The target was a Vibrio protein annotated as sulfate adenylyltransferase.

Target sequence: MLCTLALKPAMSLHFSKSDIPVLVDKIKQHFGEKAHRRALDWITLVKESKDLPSEQQIVRVNDFFNQLRFIPDEKLWGQRDYWASIAEFIGAGGGDCEDFTLAKFYTLVYLGVAPKDMKLVYVNAVNYQEAHMVLAYFGSNTQGGTTRKTQEPLILDNLDKTIKKASQRPDLEPIYSFDTEEIWLTKQIGQGNRIGNATTIKPWVQVIKNTTEMKINTPILQLDEM

Starting nanobody sequence: QVQLVETGGGLVQAGGSLRLSCVASGGTERIIASGWFRQAPGKERDFVAGINFIIGKTYYQDSVKGRFTISRDNAKNTVYLQMNSLKPEDTAVYYCKALTGSERSPSLFEPVWGRGTLVTVSS

The predicted pose of the binder on its target:
Amino acid sequence: MLCTLALKPAMSLHFSKSDIPVLVDKIKQHFGEKAHRRALDWITLVKESKDLPSEQQIVRVNDFFNQLRFIPDEKLWGQRDYWASIAEFIGAGGGDCEDFTLAKFYTLVYLGVAPKDMKLVYVNAVNYQEAHMVLAYFGSNTQGGTTRKTQEPLILDNLDKTIKKASQRPDLEPIYSFDTEEIWLTKQIGQGNRIGNATTIKPWVQVIKNTTEMKINTPILQLDEM
Amino acid sequence: QVQLVETGGGLVQAGGSLRLSCVASGGTERIIASGWFRQAPGKERDFVAGINFIIGKTYYQDSVKGRFTISRDNAKNTVYLQMNSLKPEDTAVYYCKALTGSERSPSLFEPVWGRGTLVTVSS
């Protein structure tokens, strides 16, 4: 319990202004000049998006990260299910579906989207029968007593780059949803029962720790040199 | 590691029927979903049908809807593909695929393939 509390607030929520120059320098040191340019482009994305409504922020963030390369974790990191920090994803120039989803989540939290308005959704991509991850956005409007939990969420996905409502994605069959605190067994995206604490997801805990400590691991494949 | 073995393939005349079986054995992984794929000569392996093990929902490629039915028998650890009204275009090697998960982590779902069974539909 105490370790869970110590991890929950640290991740995306602790990207202070003073952290950004250090992060950019580490990306340059570990990955070189092309990665440095991507990091500067990310800063531009954030600056240009910070005052936009959340509904516009998700489009810009989705488009930005979906331009990065898709590479399976086994090829890029030598591990089948490595969850890269946003620094590692930007630095490497690519990753797999978890990496896209995590980077979008962290960037939107940094932009001011409440973590409770989003869920990371682990799905079966039905046409492939393979695990996939997407970001569900439930909206930011609380006026008039409207609960965002009952509205149909929008899906940010690297496989289908067009943002669509969950009902327009029958190819995505949800399994679990989670955020920084909780995990839900999910029968429909946006609907599910709490089944535990997000700290039971070991790679989630690890990527939160790596992000907080600004730890950057080195990939086994250098995408910028390909 | 879970292993998948397909049976039930063979030669059948157009308009006929076959039932494929996919028996899962071994391993400690939980199967979350399973499906059938097929590969015709010179073509990519294509999705045919899928079934969710938790909620029972089924999925079909458009070209097989109404002709093929996927089903499951939990007691036998078997997934079936009932193929009716077969056409020569259905000729392919049919593969069973399962999405498996760790007992301890919902984030570690890995695919497992069977070795395939040949279905030949003659004119």

All structures and binding outcomes described here were computed, and none was tested by experiment.

Round 1 introduced G35→N + P106→F + S107→D into the starting binder. G35 in CDR1 had grazed target Q129, while in CDR3, P106 had rested on target Y176 and I183, and S107 had skimmed D81, Y122, I201 and P203. The modelled interface deteriorated sharply. The variant could not be placed reliably, so no single swap could be blamed, and the starting design remained the current lead.

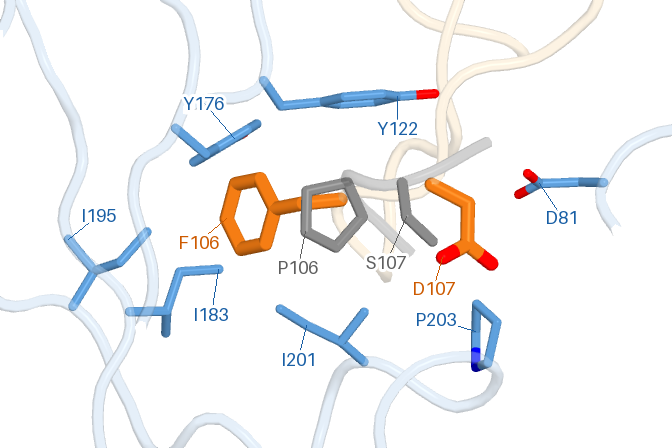
P106→F + S107→D overlaid on the earlier pose, with old side chains gray, new ones orange, and target residues including D81, Y176 and I183 blue. Each close-up shows one of several predicted models, with close polar atoms joined by dashes; the text follows the consensus of the predictions, so the two can differ.

Round 2 combined A33→S + N52→S + I55→S. A33 in CDR1 had brushed target N124 and Q129; in CDR2, N52 had hydrogen-bonded to target E173, which I55 scarcely reached. Predicted affinity was much higher, and this variant became the current lead. S33 hydrogen-bonded to target N124 and Q129, and both S52 and S55 to target E173. Small hydroxyl side chains probably suited these polar partners, although the individual contributions were not separated.

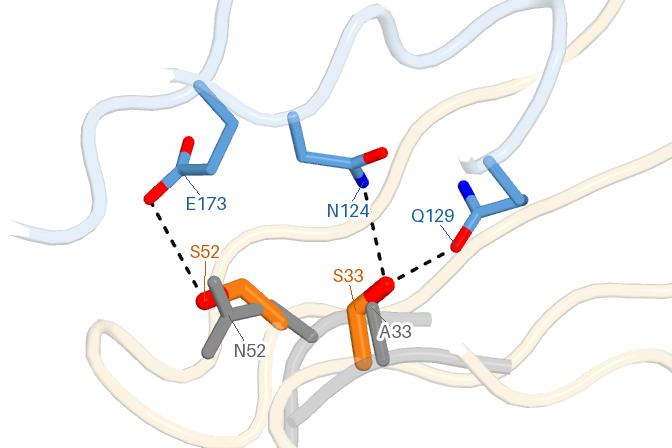
A33→S and N52→S with target N124, Q129 and E173.

Round 3 tested S33→G + K57→R + L108→F. S33 had bonded to target N124 and Q129, K57 in CDR2 had grazed target E173, and L108 in CDR3 had lain against target R80 and D81. Computed binding went down. R57 formed a salt bridge with target E173 and a hydrogen bond to the K187 backbone, and F108 kept the leucine's partners, but G33 lost the serine's hydrogen bonds. That loss may have contributed to the decline.

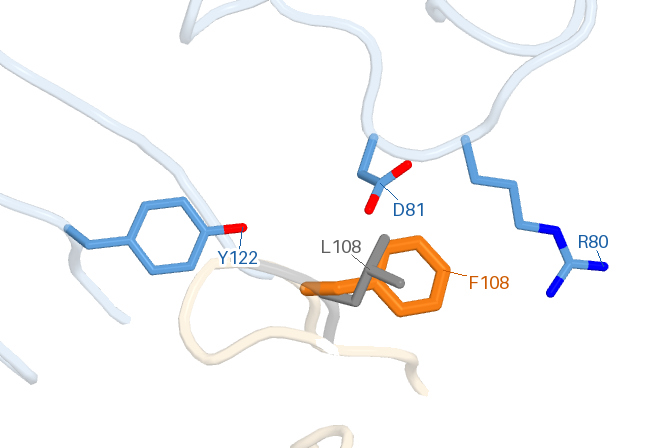
L108→F with target R80, D81 and Y122.

Round 4 made the single swap L99→H in CDR3, where leucine had nestled against target N124, E130 and A131. It was predicted to impair binding severely. No dependable pose emerged, but a rigid, polar ring may have fitted poorly in a space that accommodated an aliphatic side chain.

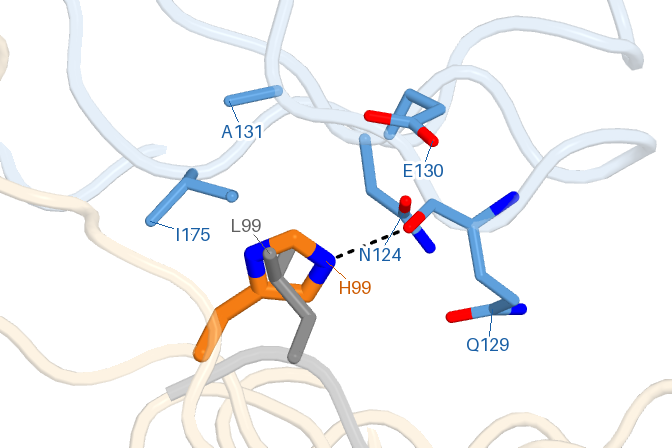
L99→H with target N124, E130 and A131.

In round 5 the swap was S107→M. This CDR3 serine had hydrogen-bonded to target D81, contacted W83 and Y122, and bonded to Y122 through its backbone. The modelled interface improved, and the swap was carried into the current lead. M107 lay against target Y176, I183 and I201, with a backbone hydrogen bond to Y176. Binder L108 gained contact with target Y122 and P203, and binder F109 a backbone bond to Y122. Reaching this hydrophobic patch, together with the loop's adjustment, plausibly outweighed the loss of the serine's bonds and some CDR2 contacts.

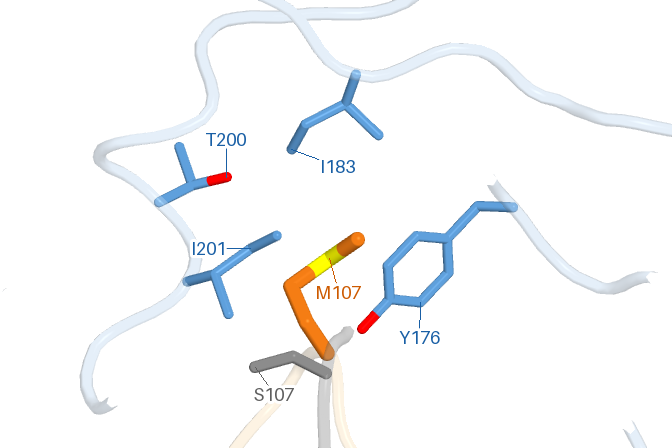
S107→M with target Y176, I183 and I201, the earlier binder overlaid on the new pose.

Round 6 examined K57→R alone, at a lysine that by then had no stable contact with the target. Predicted affinity was essentially unchanged, and the current lead was retained. R57 only brushed target E173 and K187, without the salt bridge seen in round 3, which suggested a peripheral position.

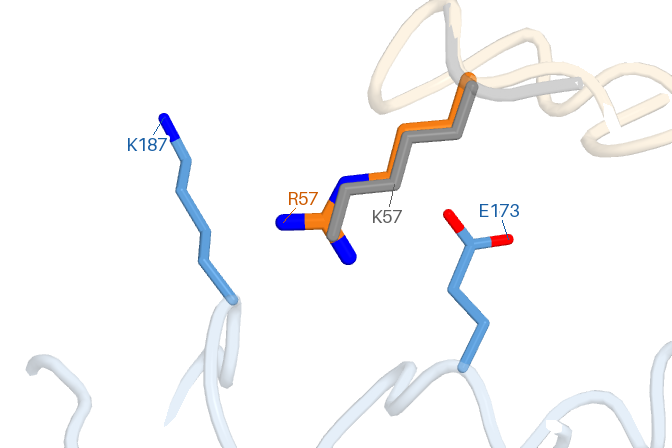
K57→R with target E173 and K187.

Round 7 brought together S33→A + R104→G + F109→V. S33 had bonded to target N124 and Q129. In CDR3, R104 had paired with target D81 while lying near the like-charged R80, and F109 had rested on target Y122 and I175. Computed binding went down steeply. The hydrogen bonds at position 33 and the salt bridge at 104 disappeared, as did the bridge from binder E110 to target R80. V109 kept its contacts with target Y122 but exchanged I175 for A131. The polar losses and the smaller hydrophobic side chain could each have played a part.

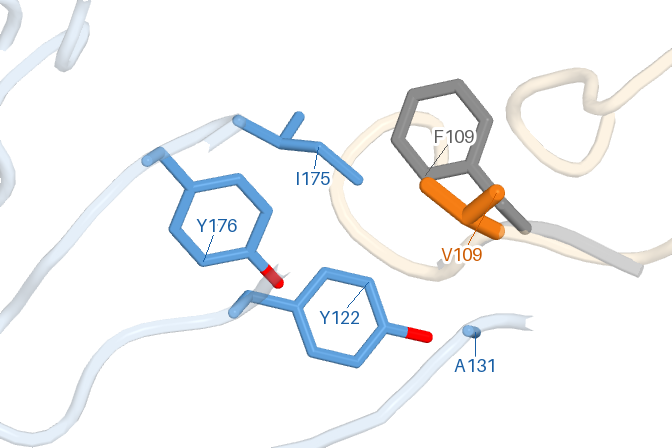
F109→V with target Y122, A131 and I175.

Round 8 isolated L108→F, the leucine having contacted target D81, Y122 and P203. Predicted affinity was lower. F108 still met target Y122 and P203 but touched W83 in place of D81. The contacts offered no clear explanation, though the larger ring may have fitted less comfortably.

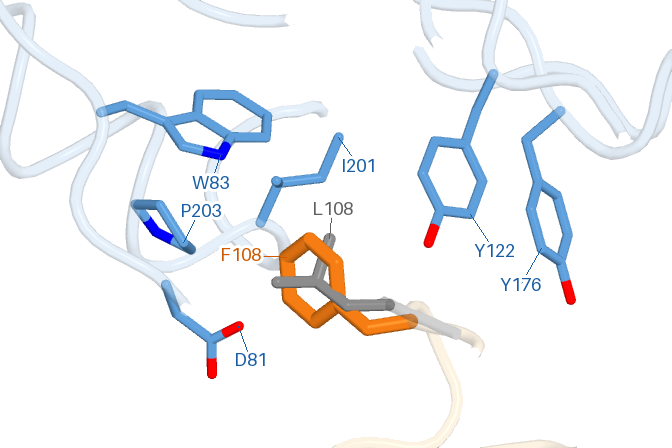
L108→F with target D81, W83, Y122 and P203.

Round 9 applied S33→Y to the serine that bonded to target N124 and Q129. The modelled interface deteriorated. Y33 leaned on target N124, V126 and Q129 without reproducing those hydrogen bonds, presumably because its hydroxyl lay too far from the backbone. Added packing did not appear to compensate.

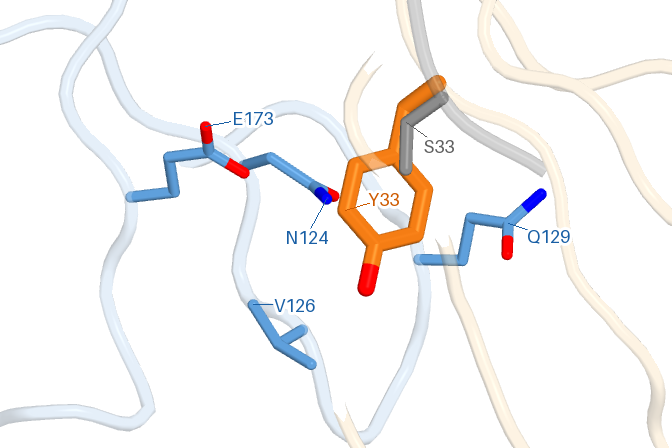
S33→Y with target N124, V126 and Q129.

Round 10 tried I54→L at a CDR2 residue with no persistent target contact. Computed binding stayed about level, and the swap was not adopted. L54 merely grazed target I175, consistent with a conservative exchange at the edge of the interface.

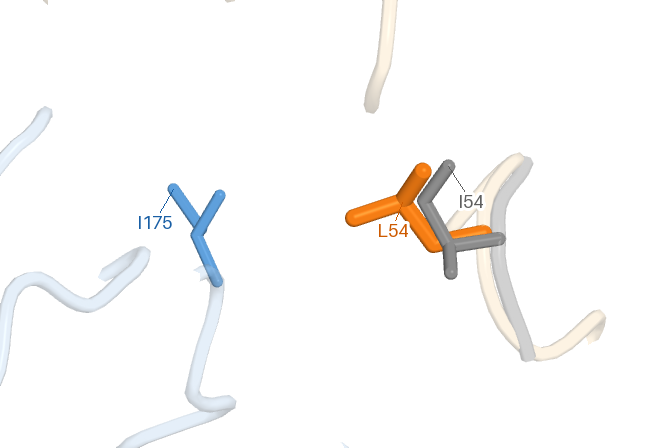
I54→L with target I175.

In round 11, L99→N replaced the leucine lying against target N124 and E130. The swap was predicted to impair binding, even though N99 hydrogen-bonded to target N124 and contacted Q129 and E130. Taken with the histidine result, this suggested that nonpolar packing mattered here: one new hydrogen bond may not have repaid the cost of removing an amide from water.

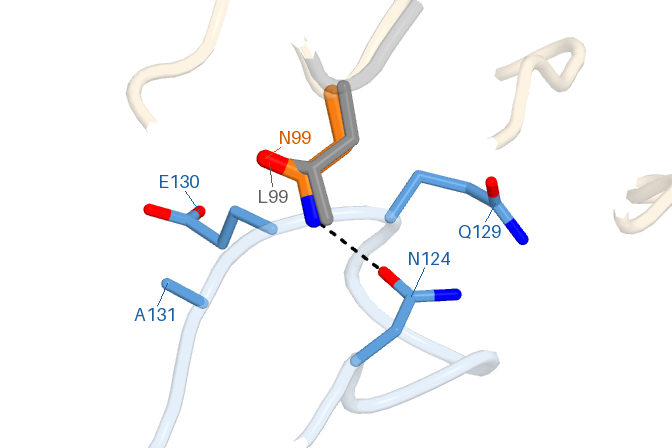
L99→N with target N124, Q129 and E130.

Round 12 comprised G35→E + Y59→R + F109→L. G35 had skimmed target Q129, Y59 in CDR2 had rested on target V126, and F109 had engaged target Y122 and I175. Predicted affinity was far lower, and no trustworthy pose was obtained. As in round 1, the variant had replaced G35, hinting at little room for a side chain there, but other swaps confounded both results.

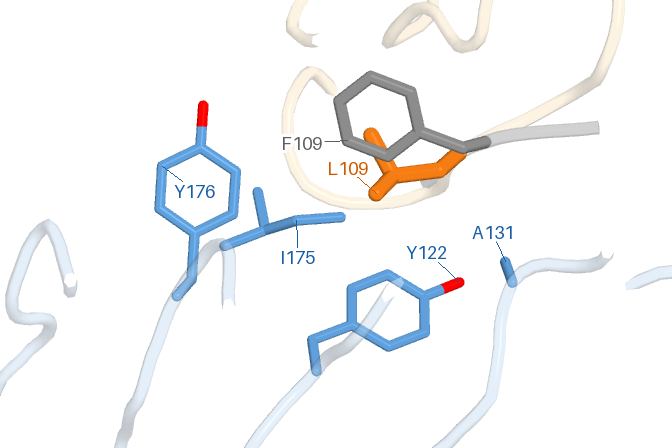
F109→L with target Y122, A131 and I175.

Round 13 tested Y59→N, removing the ring that had lain on target V126. The modelled interface was of similar quality, so the current lead stood. N59 kept that contact and hydrogen-bonded to the target's V126 backbone and N127, while binder P111 lost contact with target E130. The gains and losses seemingly balanced.

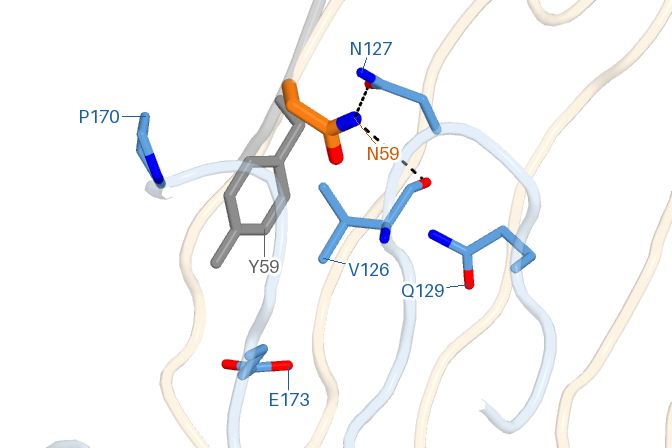
Y59→N with target V126 and N127.

Round 14 joined S55→Y + R104→S + F109→K. S55 had bonded to target E173, R104 had paired with target D81, and F109 had contacted target Y122 and I175. Computed binding went down. Y55 reached the backbone of target T186 and K187, but neither S104 nor K109 held a steady contact, and binder M107 lost target Y176 and I183. A loosened CDR3 was a likely cause, though no swap was isolated.

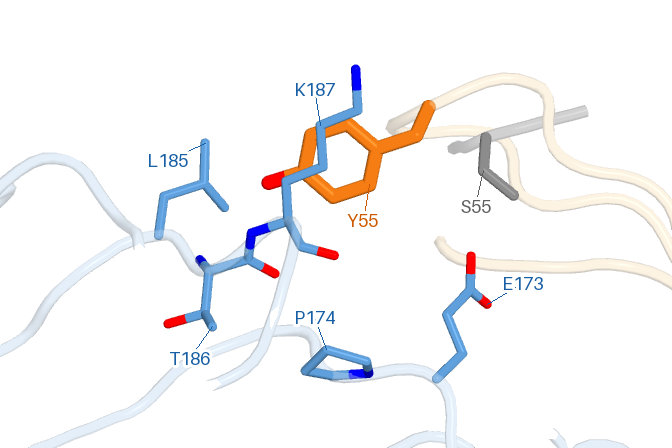
S55→Y with target E173, T186 and K187.

Round 15 introduced E29→F + S34→I + M107→S. In CDR1, E29 had made no lasting contact and the S34 backbone had bonded to target Q129; M107 had occupied the target's Y176, I183 and I201 patch. Predicted affinity barely moved, and the current lead was kept. F29 stayed unengaged, I34 only grazed target Q129, and S107 returned to target D81, W83 and Y122. Contacts regained by binder F47, S52 and I54 may have offset the missing methionine, whose advantage thus seemed to depend on context.

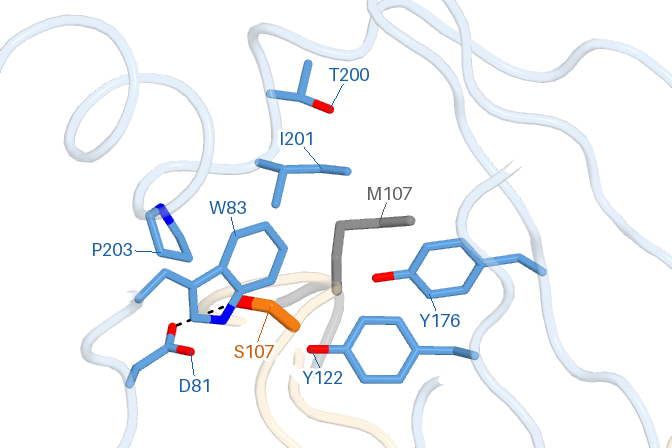
M107→S with target D81, W83, Y122, Y176 and I201.

Round 16 made the swap P111→H in CDR3, where proline had rested against target E130. The modelled interface deteriorated. H111 still touched target E130, but binder K97 lost its packing on target Q129, and binder M107 its backbone bond to target Y176. Proline's rigidity may have helped hold the loop in position.

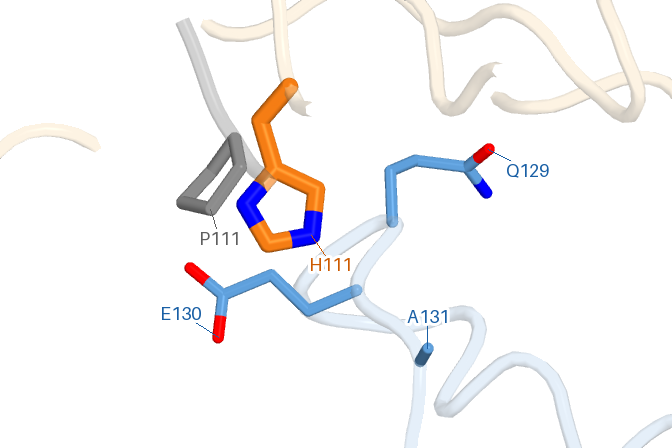
P111→H with target Q129, E130 and A131.

The best design overall was the one from round 5, carrying A33→S + N52→S + I55→S + S107→M. Its interface was modelled with confidence, and its predicted affinity was much higher than that of the starting nanobody.

Final sequence: QVQLVETGGGLVQAGGSLRLSCVASGGTERIISSGWFRQAPGKERDFVAGISFISGKTYYQDSVKGRFTISRDNAKNTVYLQMNSLKPEDTAVYYCKALTGSERSPMLFEPVWGRGTLVTVSS

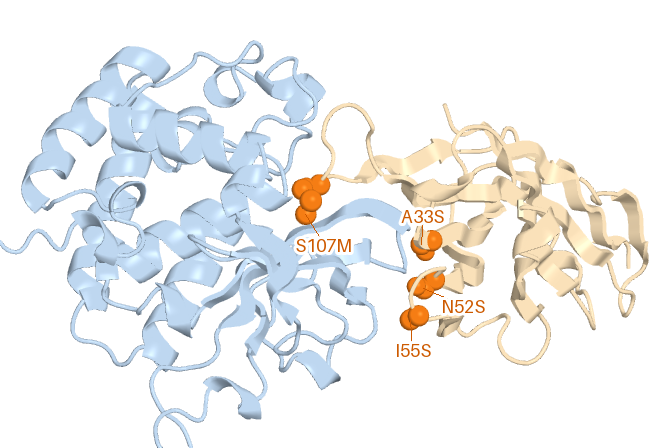
The final complex, with the target pale blue, the binder pale orange, and side chains that differ from the start as orange spheres.

The predictions favored a binder that met the target's polar residues with small hydrogen-bonding side chains: serine at 33 for target N124 and Q129, and serines at 52 and 55, introduced together with it, for target E173. In CDR3 they favored hydrophobic residues, with L99 against target N124 and E130, L108 against Y122 and P203, and F109 against Y122 and I175. Methionine at binder position 107, facing target Y176, I183 and I201, helped as a single swap, although serine did about as well in another background. Binder K97, R104 and E110 supplied salt bridges to target E130, D81 and R80, respectively, while framework F37 and F47 covered target N127 to Q129; none of these was varied alone.

Binder positions 54, 57 and 59 tolerated the single swaps tried, without gain. The predictions argued against polar residues at 99, tyrosine at 33, phenylalanine at 108 and histidine in place of P111. On the weaker evidence of combined swaps, they also disfavored removing the hydroxyl at 33, adding a side chain at G35, and replacing R104 or F109.